The target was a PIN domain-containing protein from Sulfolobaceae.

Target sequence: MSYVFDSSSIYKAFSFNKLNILGGNYTVILSKFELGNVIWKEVTIFKRITEGEGEKLYQFLLKVLETMNLEDVKYDEVEKIAIKNRISFYDASYVWLARNLSLPLITEDEKLRKKANGFVSVMSLEEIK

Starting minibinder sequence: MSKKDKEKVEEIKDVIKVLKKIFKNNKGLLEALDKVEKEFEEYAKKNPLTDETVLKIFEKLFQ

Predicted structure:
């Protein structure tokens, strides 16, 4: 079965030992930017890794994304979803893609899972078997 | 091993080190990363390294 992953689930796939489930599945082009910001926080806010280490990790994440189908969205429809469901425009882009493809959305953001549950099928990484 | 293959080996080892730093409290992931590194090194002794083969080694571990 195919899935749409948001940036939270892509990043957390390492932590849950589920990296293998990403290849051939879907995400929004936005994930490149959101993952870049995750790395920026690891380096600058959390200071868990150095600048050089962050650059190497992001290069690796880009290779992982190359195994996935990165999709664009219909931005006017995303706006309607965001406003109606009281979620960010960014979250709505993943919800839109999941609905457009009739696929479950995989996210590690519990608030998004609660808010999107009635609109699309939403799961966590742990719920994928 | 070619110079290019040696550089790719070191690049992957660096990525594994970074992942271990970020996820240092995840014992299962640390063990998986050790296995990935070992399998990667053994593969590189016998085969050329490409981005595809590196990613497949990571994916194989998490099956």
């Amino acid at each position: 079965m195919s899935y749409v992953f948001d940036s939270s689930s892509i990043y957390k796939a390492f932590s849950f030992n589920k990296l293998n489930i990403l290849g051939g599945n879907y995400t929004v082009i936005l994930s490149k930017f959101e993952l870049g910001n995750v790395i920026w926080k690891e380096v600058t806010i959390f200071k868990r890794i150095t600048e050089g280490e962050g650059e190497k990790l992001y290069q690796f994440l880009l290779k992982v994304l190359e195994t996935m189908n990165l999709e664009d969205v219909k931005y006017d429809e995303v706006e309607k979803i965001a406003i109606k469901n009281r979620i960010s425009f960014y979250d709505a882009s993943y919800v839109w893609l999941a609905r457009n493809l009739s696929l479950p959305l995989i996210t590690e953001d519990e608030k998004l899972r609660k808010k999107a549950n009635g609109f699309v099928s939403v799961m966590s990484l742990e719920e994928i078997k | 091993m070619s110079k290019k293959d040696k550089e790719k080996v070191e690049e992957i080892k660096d990525v594994i080190k970074v992942l271990k730093k970020i996820f240092k409290n995840n014992k299962g992931l640390l063990e998986a990363l050790d296995k990935v590194e070992k399998e990667f090194e053994e593969y590189a002794k016998k085969n050329p390294l490409t981005d595809e083969t590196v990613l497949k080694i990571f994916e194989k571990l998490f099956q």

All structures and binding effects described here were computed with a model, not measured.

## Variant 1: E59F

Glu59, in the binder's third helix, lay against target Asn20. Compared with the starting design, E59F was computed to be positive for binding. Phe59 kept that contact and also reached target Leu19 and Thr67, probably burying nonpolar surface that a carboxylate could not cover well. This variant became the template, the best design so far and the basis for further swaps.

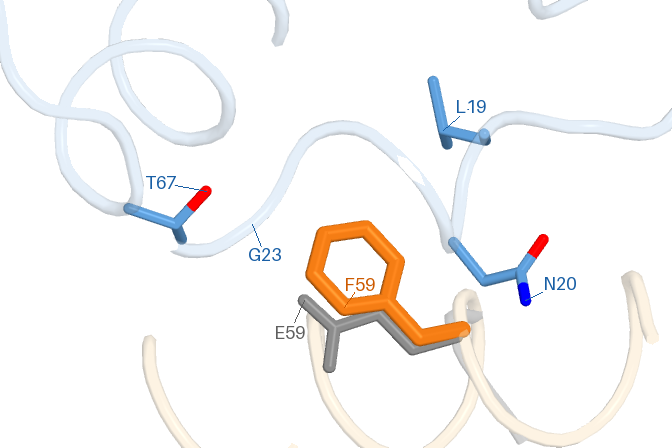
The E59F swap beside target Leu19, Asn20, Gly23 and Thr67, with the old side chain in gray, the new one in orange and target residues in blue. Only one of the repeated predictions is pictured each time, with dashes for its possible hydrogen bonds; only those that persist from model to model count as bonds in the text.

## Variant 2: F23Y

Phe23, in a binder loop, rested on target Tyr11, Phe14 and Ser15. According to the model, F23Y probably lowered affinity, and the template was retained. No reliable pose emerged, so contacts could not explain the loss. The added hydroxyl may have been shielded from water without finding a hydrogen-bond partner.

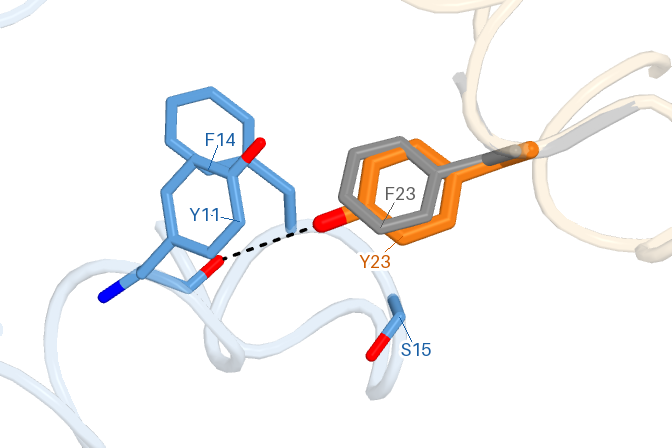
The F23Y swap with target Tyr11, Phe14 and Ser15.

## Variant 3: V18N

Val18, in the binder's first helix, touched target Ile49, Glu53 and Leu57. With V18N, the predicted hold on the target was far looser, and the swap was dropped. The binder could not be placed with confidence. A polar amide was probably a poor match for the two aliphatic target residues, and asparagine also tends to weaken helices.

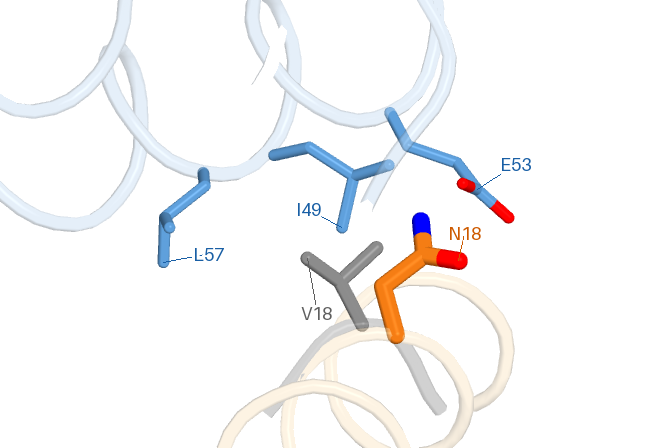
The V18N variant laid onto the template's pose, with target Ile49, Glu53 and Leu57.

## Variant 4: L19V

The binder's own Leu19, in the first helix, met target Phe14 and Leu57. Against the template, L19V was computed to be flat for binding and was not adopted. The shorter valine still touched Phe14 but no longer reached Leu57, which suggested that this second contact was dispensable.

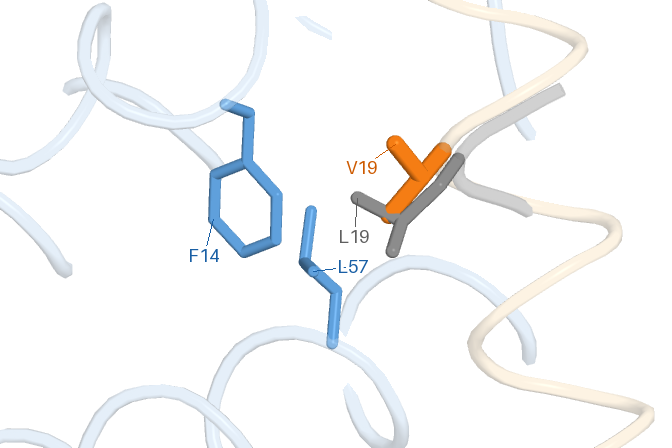
The L19V swap with target Phe14 and Leu57.

## Variant 5: L19E

L19E put a carboxylate where binder Leu19 had contacted target Phe14 and Leu57. The model indicated that affinity probably fell steeply, so leucine stayed. The variant had no dependable bound arrangement. The likely cost was stripping water from a charge between two hydrocarbon side chains that could not compensate for it.

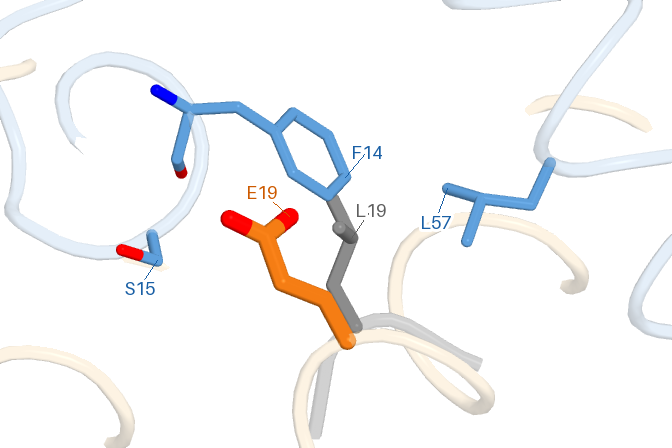
The L19E swap with target Phe14, Ser15 and Leu57.

## Variant 6: F23W

F23W enlarged the binder ring that sat on target Tyr11, Phe14 and Ser15. The modelled hold became tighter, and the swap joined E59F in the template. Trp23 had the same three partners, so the gain probably came from the broader indole covering this aromatic patch more fully. Size alone was therefore unlikely to explain the earlier result with tyrosine.

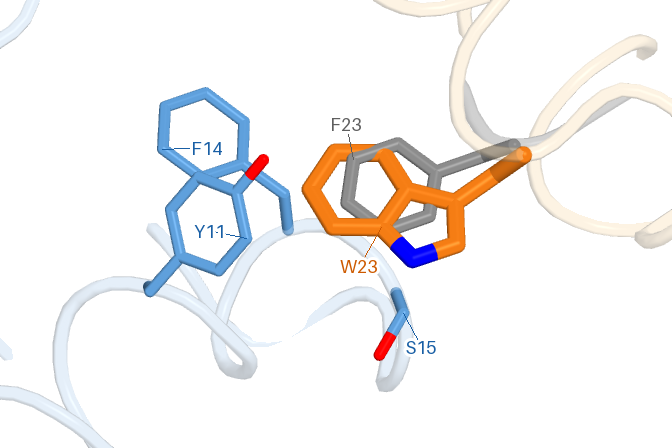
The F23W swap with target Tyr11, Phe14 and Ser15.

## Variant 7: V18M, K21R and F62P

In the template, binder Val18 touched target Ile49, Glu53 and Leu57, while binder Lys21 formed a salt bridge with Glu53. Phe62, in the binder's tail, lay on target Asn17 and Leu19. Together, V18M, K21R and F62P were computed to be strongly negative for binding, and none was kept. No trustworthy pose was found, and no single swap could be blamed. Proline may have distorted the tail, or the larger side chains may have fitted poorly along the first helix.

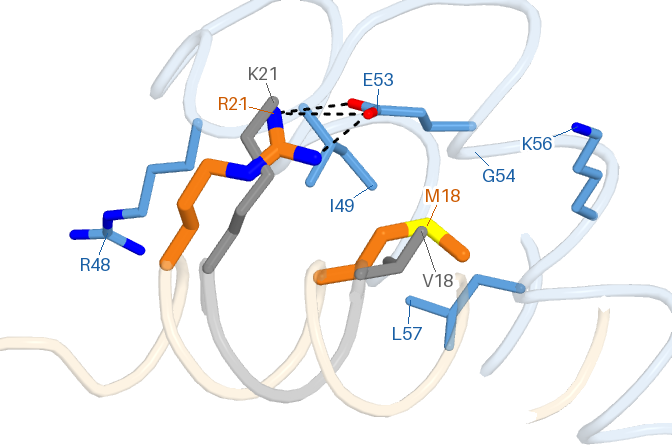
The V18M and K21R swaps with target residues including Arg48, Ile49, Glu53 and Leu57.

## Variant 8: I22K, F58M and F62Y

Binder Ile22 leaned on target Ile49, binder Phe58 on target Leu19 and Phe60, and binder Phe62 on target Asn17 and Leu19. In the model, combining I22K, F58M and F62Y probably reduced affinity greatly, leaving the template unchanged. The binder's placement was uncertain. Adding a charge and a hydroxyl while removing a ring plausibly disrupted nonpolar packing, although the effects could not be separated.

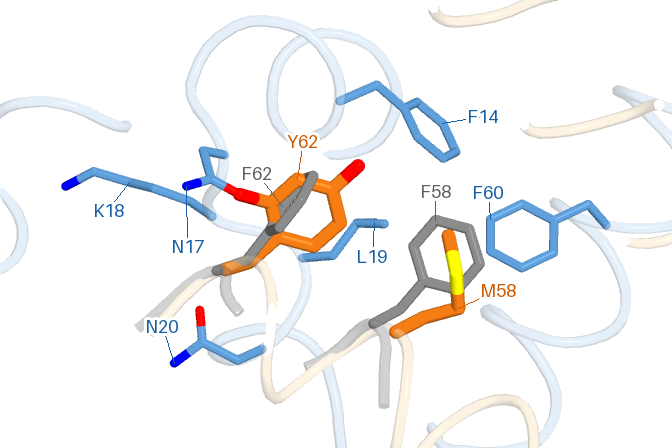
The F62Y and F58M swaps with target residues including Phe14, Asn17, Leu19 and Phe60.

## Variant 9: V15I

Val15, in the binder's first helix, contacted target Phe60. After V15I, the predicted hold was neither tighter nor looser, and valine remained. Ile15 kept Phe60 and reached target Lys56, but binder Asp14 stopped packing against that lysine. One contact seemed to have been traded for another.

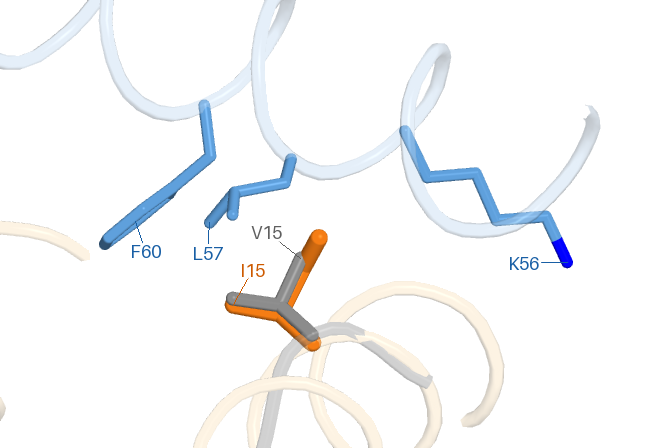
The V15I swap with target Lys56, Leu57 and Phe60.

## Variant 10: Q63A

Gln63, the binder's C-terminal residue, lay against target Asn20. Relative to the template, the computed effect of Q63A was flat, and it was not carried forward. Alanine only grazed Asn20, implying that the glutamine side chain had contributed little, as is common at a mobile chain end.

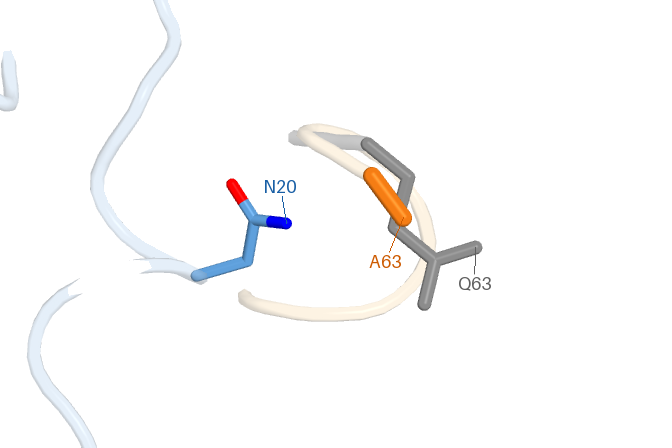
The Q63A swap with target Asn20.

## Variant 11: L55Y

Leu55, in the binder's third helix, nestled against target Phe60, Lys63 and Val64. By the model's estimate, L55Y probably did not alter affinity, and the template stood. Tyr55 hydrogen-bonded to the backbone of Lys63 and touched both that residue and target Thr67. However, it left Phe60 and Val64, and binder Asp51 lost its packing against Lys63. The new hydrogen bond apparently only made up for these losses.

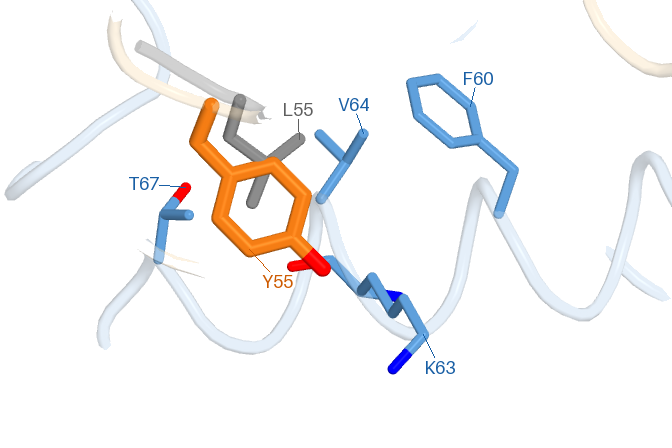
The L55Y swap with target Phe60, Lys63, Val64 and Thr67.

## Variant 12: L19F

L19F placed a ring where binder Leu19 had met target Phe14 and Leu57. The modelled hold was looser, and the swap was set aside. Phe19 kept both partners and added target Phe60, while binder Leu29 lost touch with target Phe14. The ring may have crowded its neighbours, so that reaching more residues did not mean a better fit.

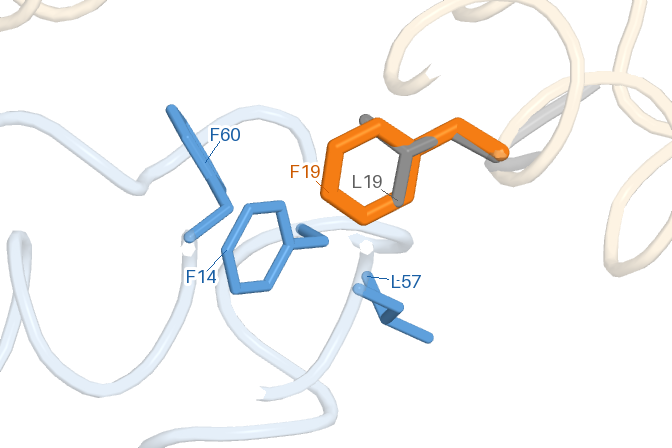
The L19F swap with target Phe14, Leu57 and Phe60.

## Variant 13: V18I, G28K and L61H

Binder Val18 sat against target Ile49, Glu53 and Leu57. Gly28, in the binder's second helix, just brushed target Asn17, and Leu61, in its third, had no persistent target partner. The combination of V18I, G28K and L61H was computed to be strongly positive for binding, and all three entered the template.

Ile18 retained valine's partners and added target Lys56, the backbone of Lys28 hydrogen-bonded to Asn17, and His61 still made no lasting contact. Binder Phe62 gained a main-chain hydrogen bond with target Asn20, while binder Leu29 parted from target Phe14. Fuller packing and the backbone bonds could both have helped, but no swap was tested alone.

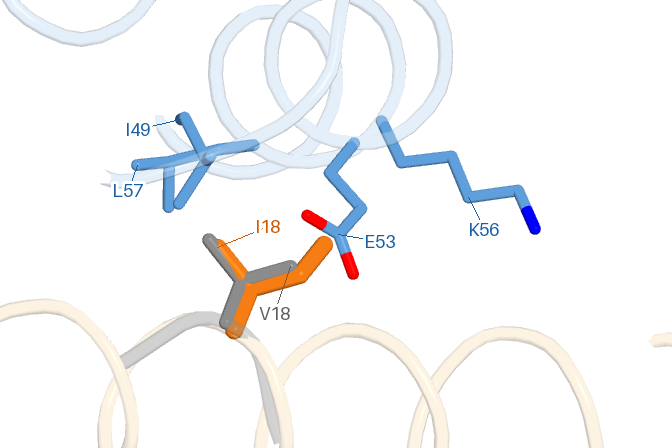
The V18I swap with target Ile49, Glu53, Lys56 and Leu57.

## Variant 14: Q63A

In the new template, binder Gln63 touched target Asn20 and shared a backbone hydrogen bond with target Asn17. According to the model, Q63A probably left affinity unchanged here too, so glutamine stayed. Ala63 made only glancing contact with either asparagine, but binder Phe62 gained a backbone bond with target Leu19, and binder Leu29 returned to target Phe14. These adjustments may have offset the loss.

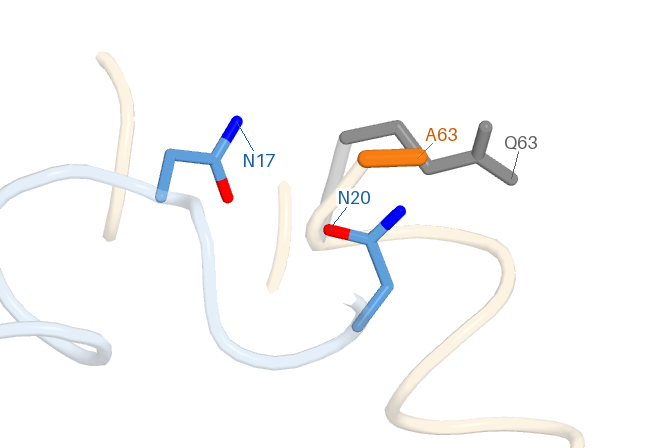
The Q63A swap with target Asn17 and Asn20.

## Variant 15: I22E

Ile22, at the end of the binder's first helix, rested on target Ile49. With I22E, the predicted hold was much looser, and the swap was discarded. Glu22 hydrogen-bonded to target Tyr11 but lay against the like-charged target Glu42. Binder Leu29 regained target Phe14, whereas binder Ile18 lost target Ile49 and binder Leu19 lost target Leu57. Repulsion and weaker nonpolar packing probably outweighed the hydrogen bond.

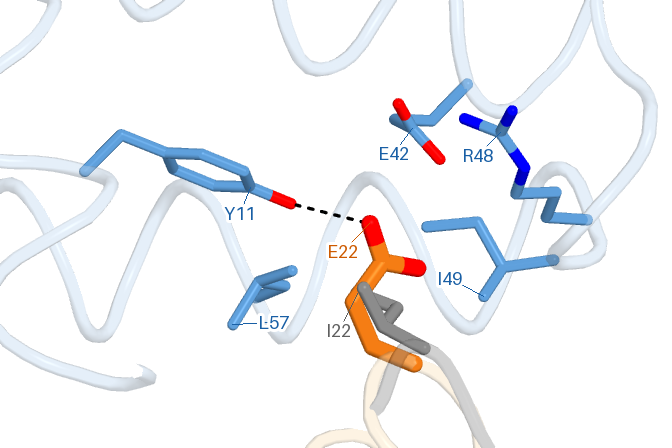
The I22E swap with target Tyr11, Glu42, Arg48, Ile49 and Leu57.

## Variant 16: F58L

Phe58, in the binder's third helix, spanned target Leu19 and Phe60. Against the template, F58L was computed to be negative for binding and was not kept. Leu58 touched the same residues, but contacts shifted elsewhere. Binder Leu19 lost target Leu57, binder Leu55 lost target Lys63, and binder Phe62 lost its backbone bond with target Asn20. New packing of binder Lys21 on target Ile49 and binder Leu29 on target Phe14 evidently did not compensate. The ring may have helped set how the helices were seated.

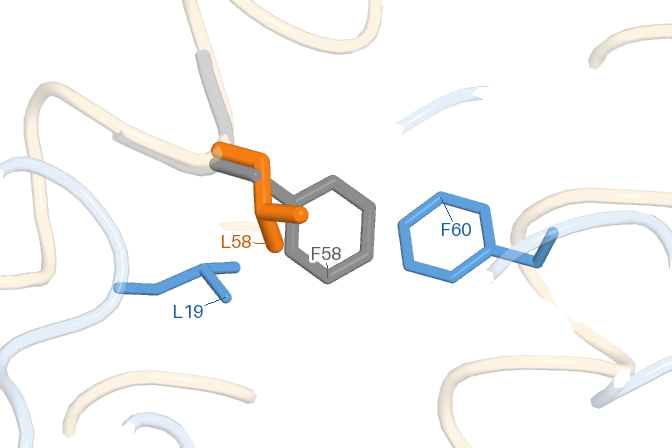
The F58L swap with target Leu19 and Phe60.

## Variant 17: F62I

Binder Phe62 now contacted target Phe14, Asn17 and Leu19, with a backbone hydrogen bond to target Asn20. In the model, F62I probably raised affinity, and the variant became the template. Ile62 preserved these interactions and added a main-chain bond with target Leu19. Binder Leu29 recovered target Phe14, although binder Phe58 lost target Leu19. The smaller side chain may have let the tail settle closer to the target's backbone.

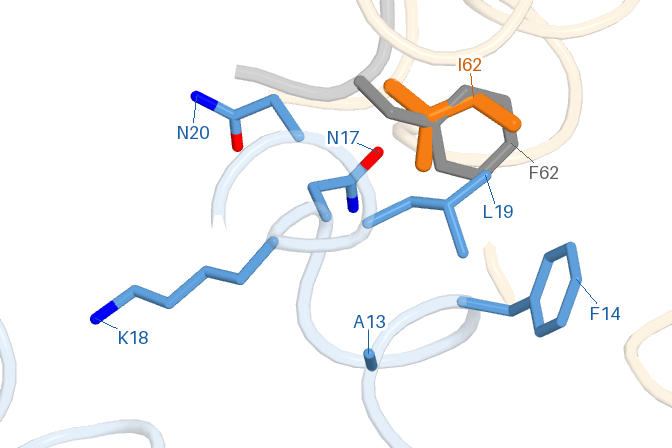
The F62I swap with target residues including Phe14, Asn17, Leu19 and Asn20.

## Variant 18: D14H, F58W and F59K

Binder Asp14 formed a salt bridge with target Lys56, binder Phe58 touched target Phe60, and binder Phe59 covered target Leu19, Asn20 and Thr67. With D14H, F58W and F59K, the predicted hold was far looser, and the template was retained.

His14 touched Lys56 without the salt bridge, Trp58 stayed on Phe60, and Lys59 kept only Asn20. Binder Trp23 gained target Lys12, but binder Ile18, Leu19 and Asp51 lost packing against target Lys56, Leu57 and Lys63, respectively. Losing the charge pair and the Phe59 ring were plausible causes, though the share of each swap was unknown.

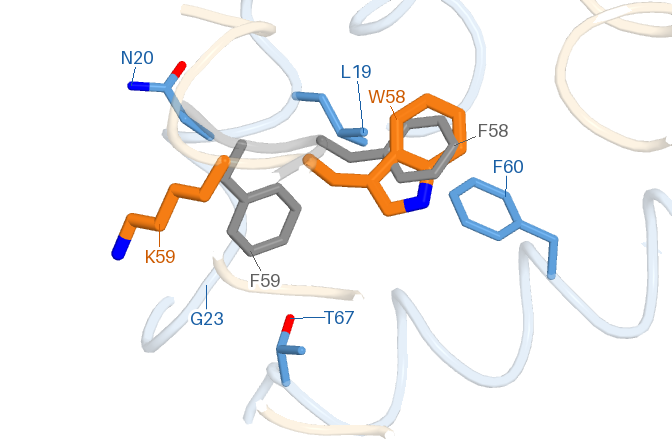
The F59K and F58W swaps with target Leu19, Asn20, Gly23, Phe60 and Thr67.

## The resulting design

The best design overall was variant 17, which carried V18I, F23W, G28K, E59F, L61H and F62I. It was predicted to bind far better than the starting design, with a confidently modelled interface.

Final sequence: MSKKDKEKVEEIKDVIKILKKIWKNNKKLLEALDKVEKEFEEYAKKNPLTDETVLKIFFKHIQ

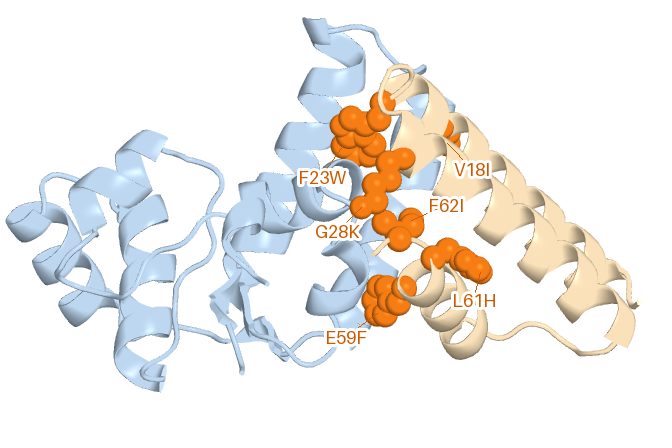
The whole final complex, with the target in pale blue, the binder in pale orange and the side chains that differ from the start as orange spheres.

## What the target wanted from a binder

The predictions favored a closely fitted nonpolar face over target Phe14, Leu19, Ile49, Leu57 and Phe60. On the binder's first helix, this meant aliphatic residues: valine or isoleucine at 15, leucine or valine at 19, and isoleucine at 18 and 22, with Ile18 supported only as part of a triple swap. Aromatic rings were preferred at three binder sites, with Trp23 on target Tyr11 and Phe14, Phe58 on target Phe60, and Phe59 on target Leu19 and Thr67. At binder position 62, isoleucine was favored over phenylalanine and came with backbone bonds to target Leu19 and Asn20.

Around this face, the best design kept salt bridges from binder Asp14, Lys21 and Asp51 to target Lys56, Glu53 and Lys63, respectively, although none was tested alone. Binder position 55 tolerated tyrosine, and position 63 tolerated alanine.

The predictions argued against polar or charged residues at binder positions 18, 19 and 22, including an acid near target Glu42. They also disfavored phenylalanine at 19, tyrosine at 23 and leucine at 58. A new side-chain hydrogen bond brought no predicted gain when it came at the expense of nonpolar packing.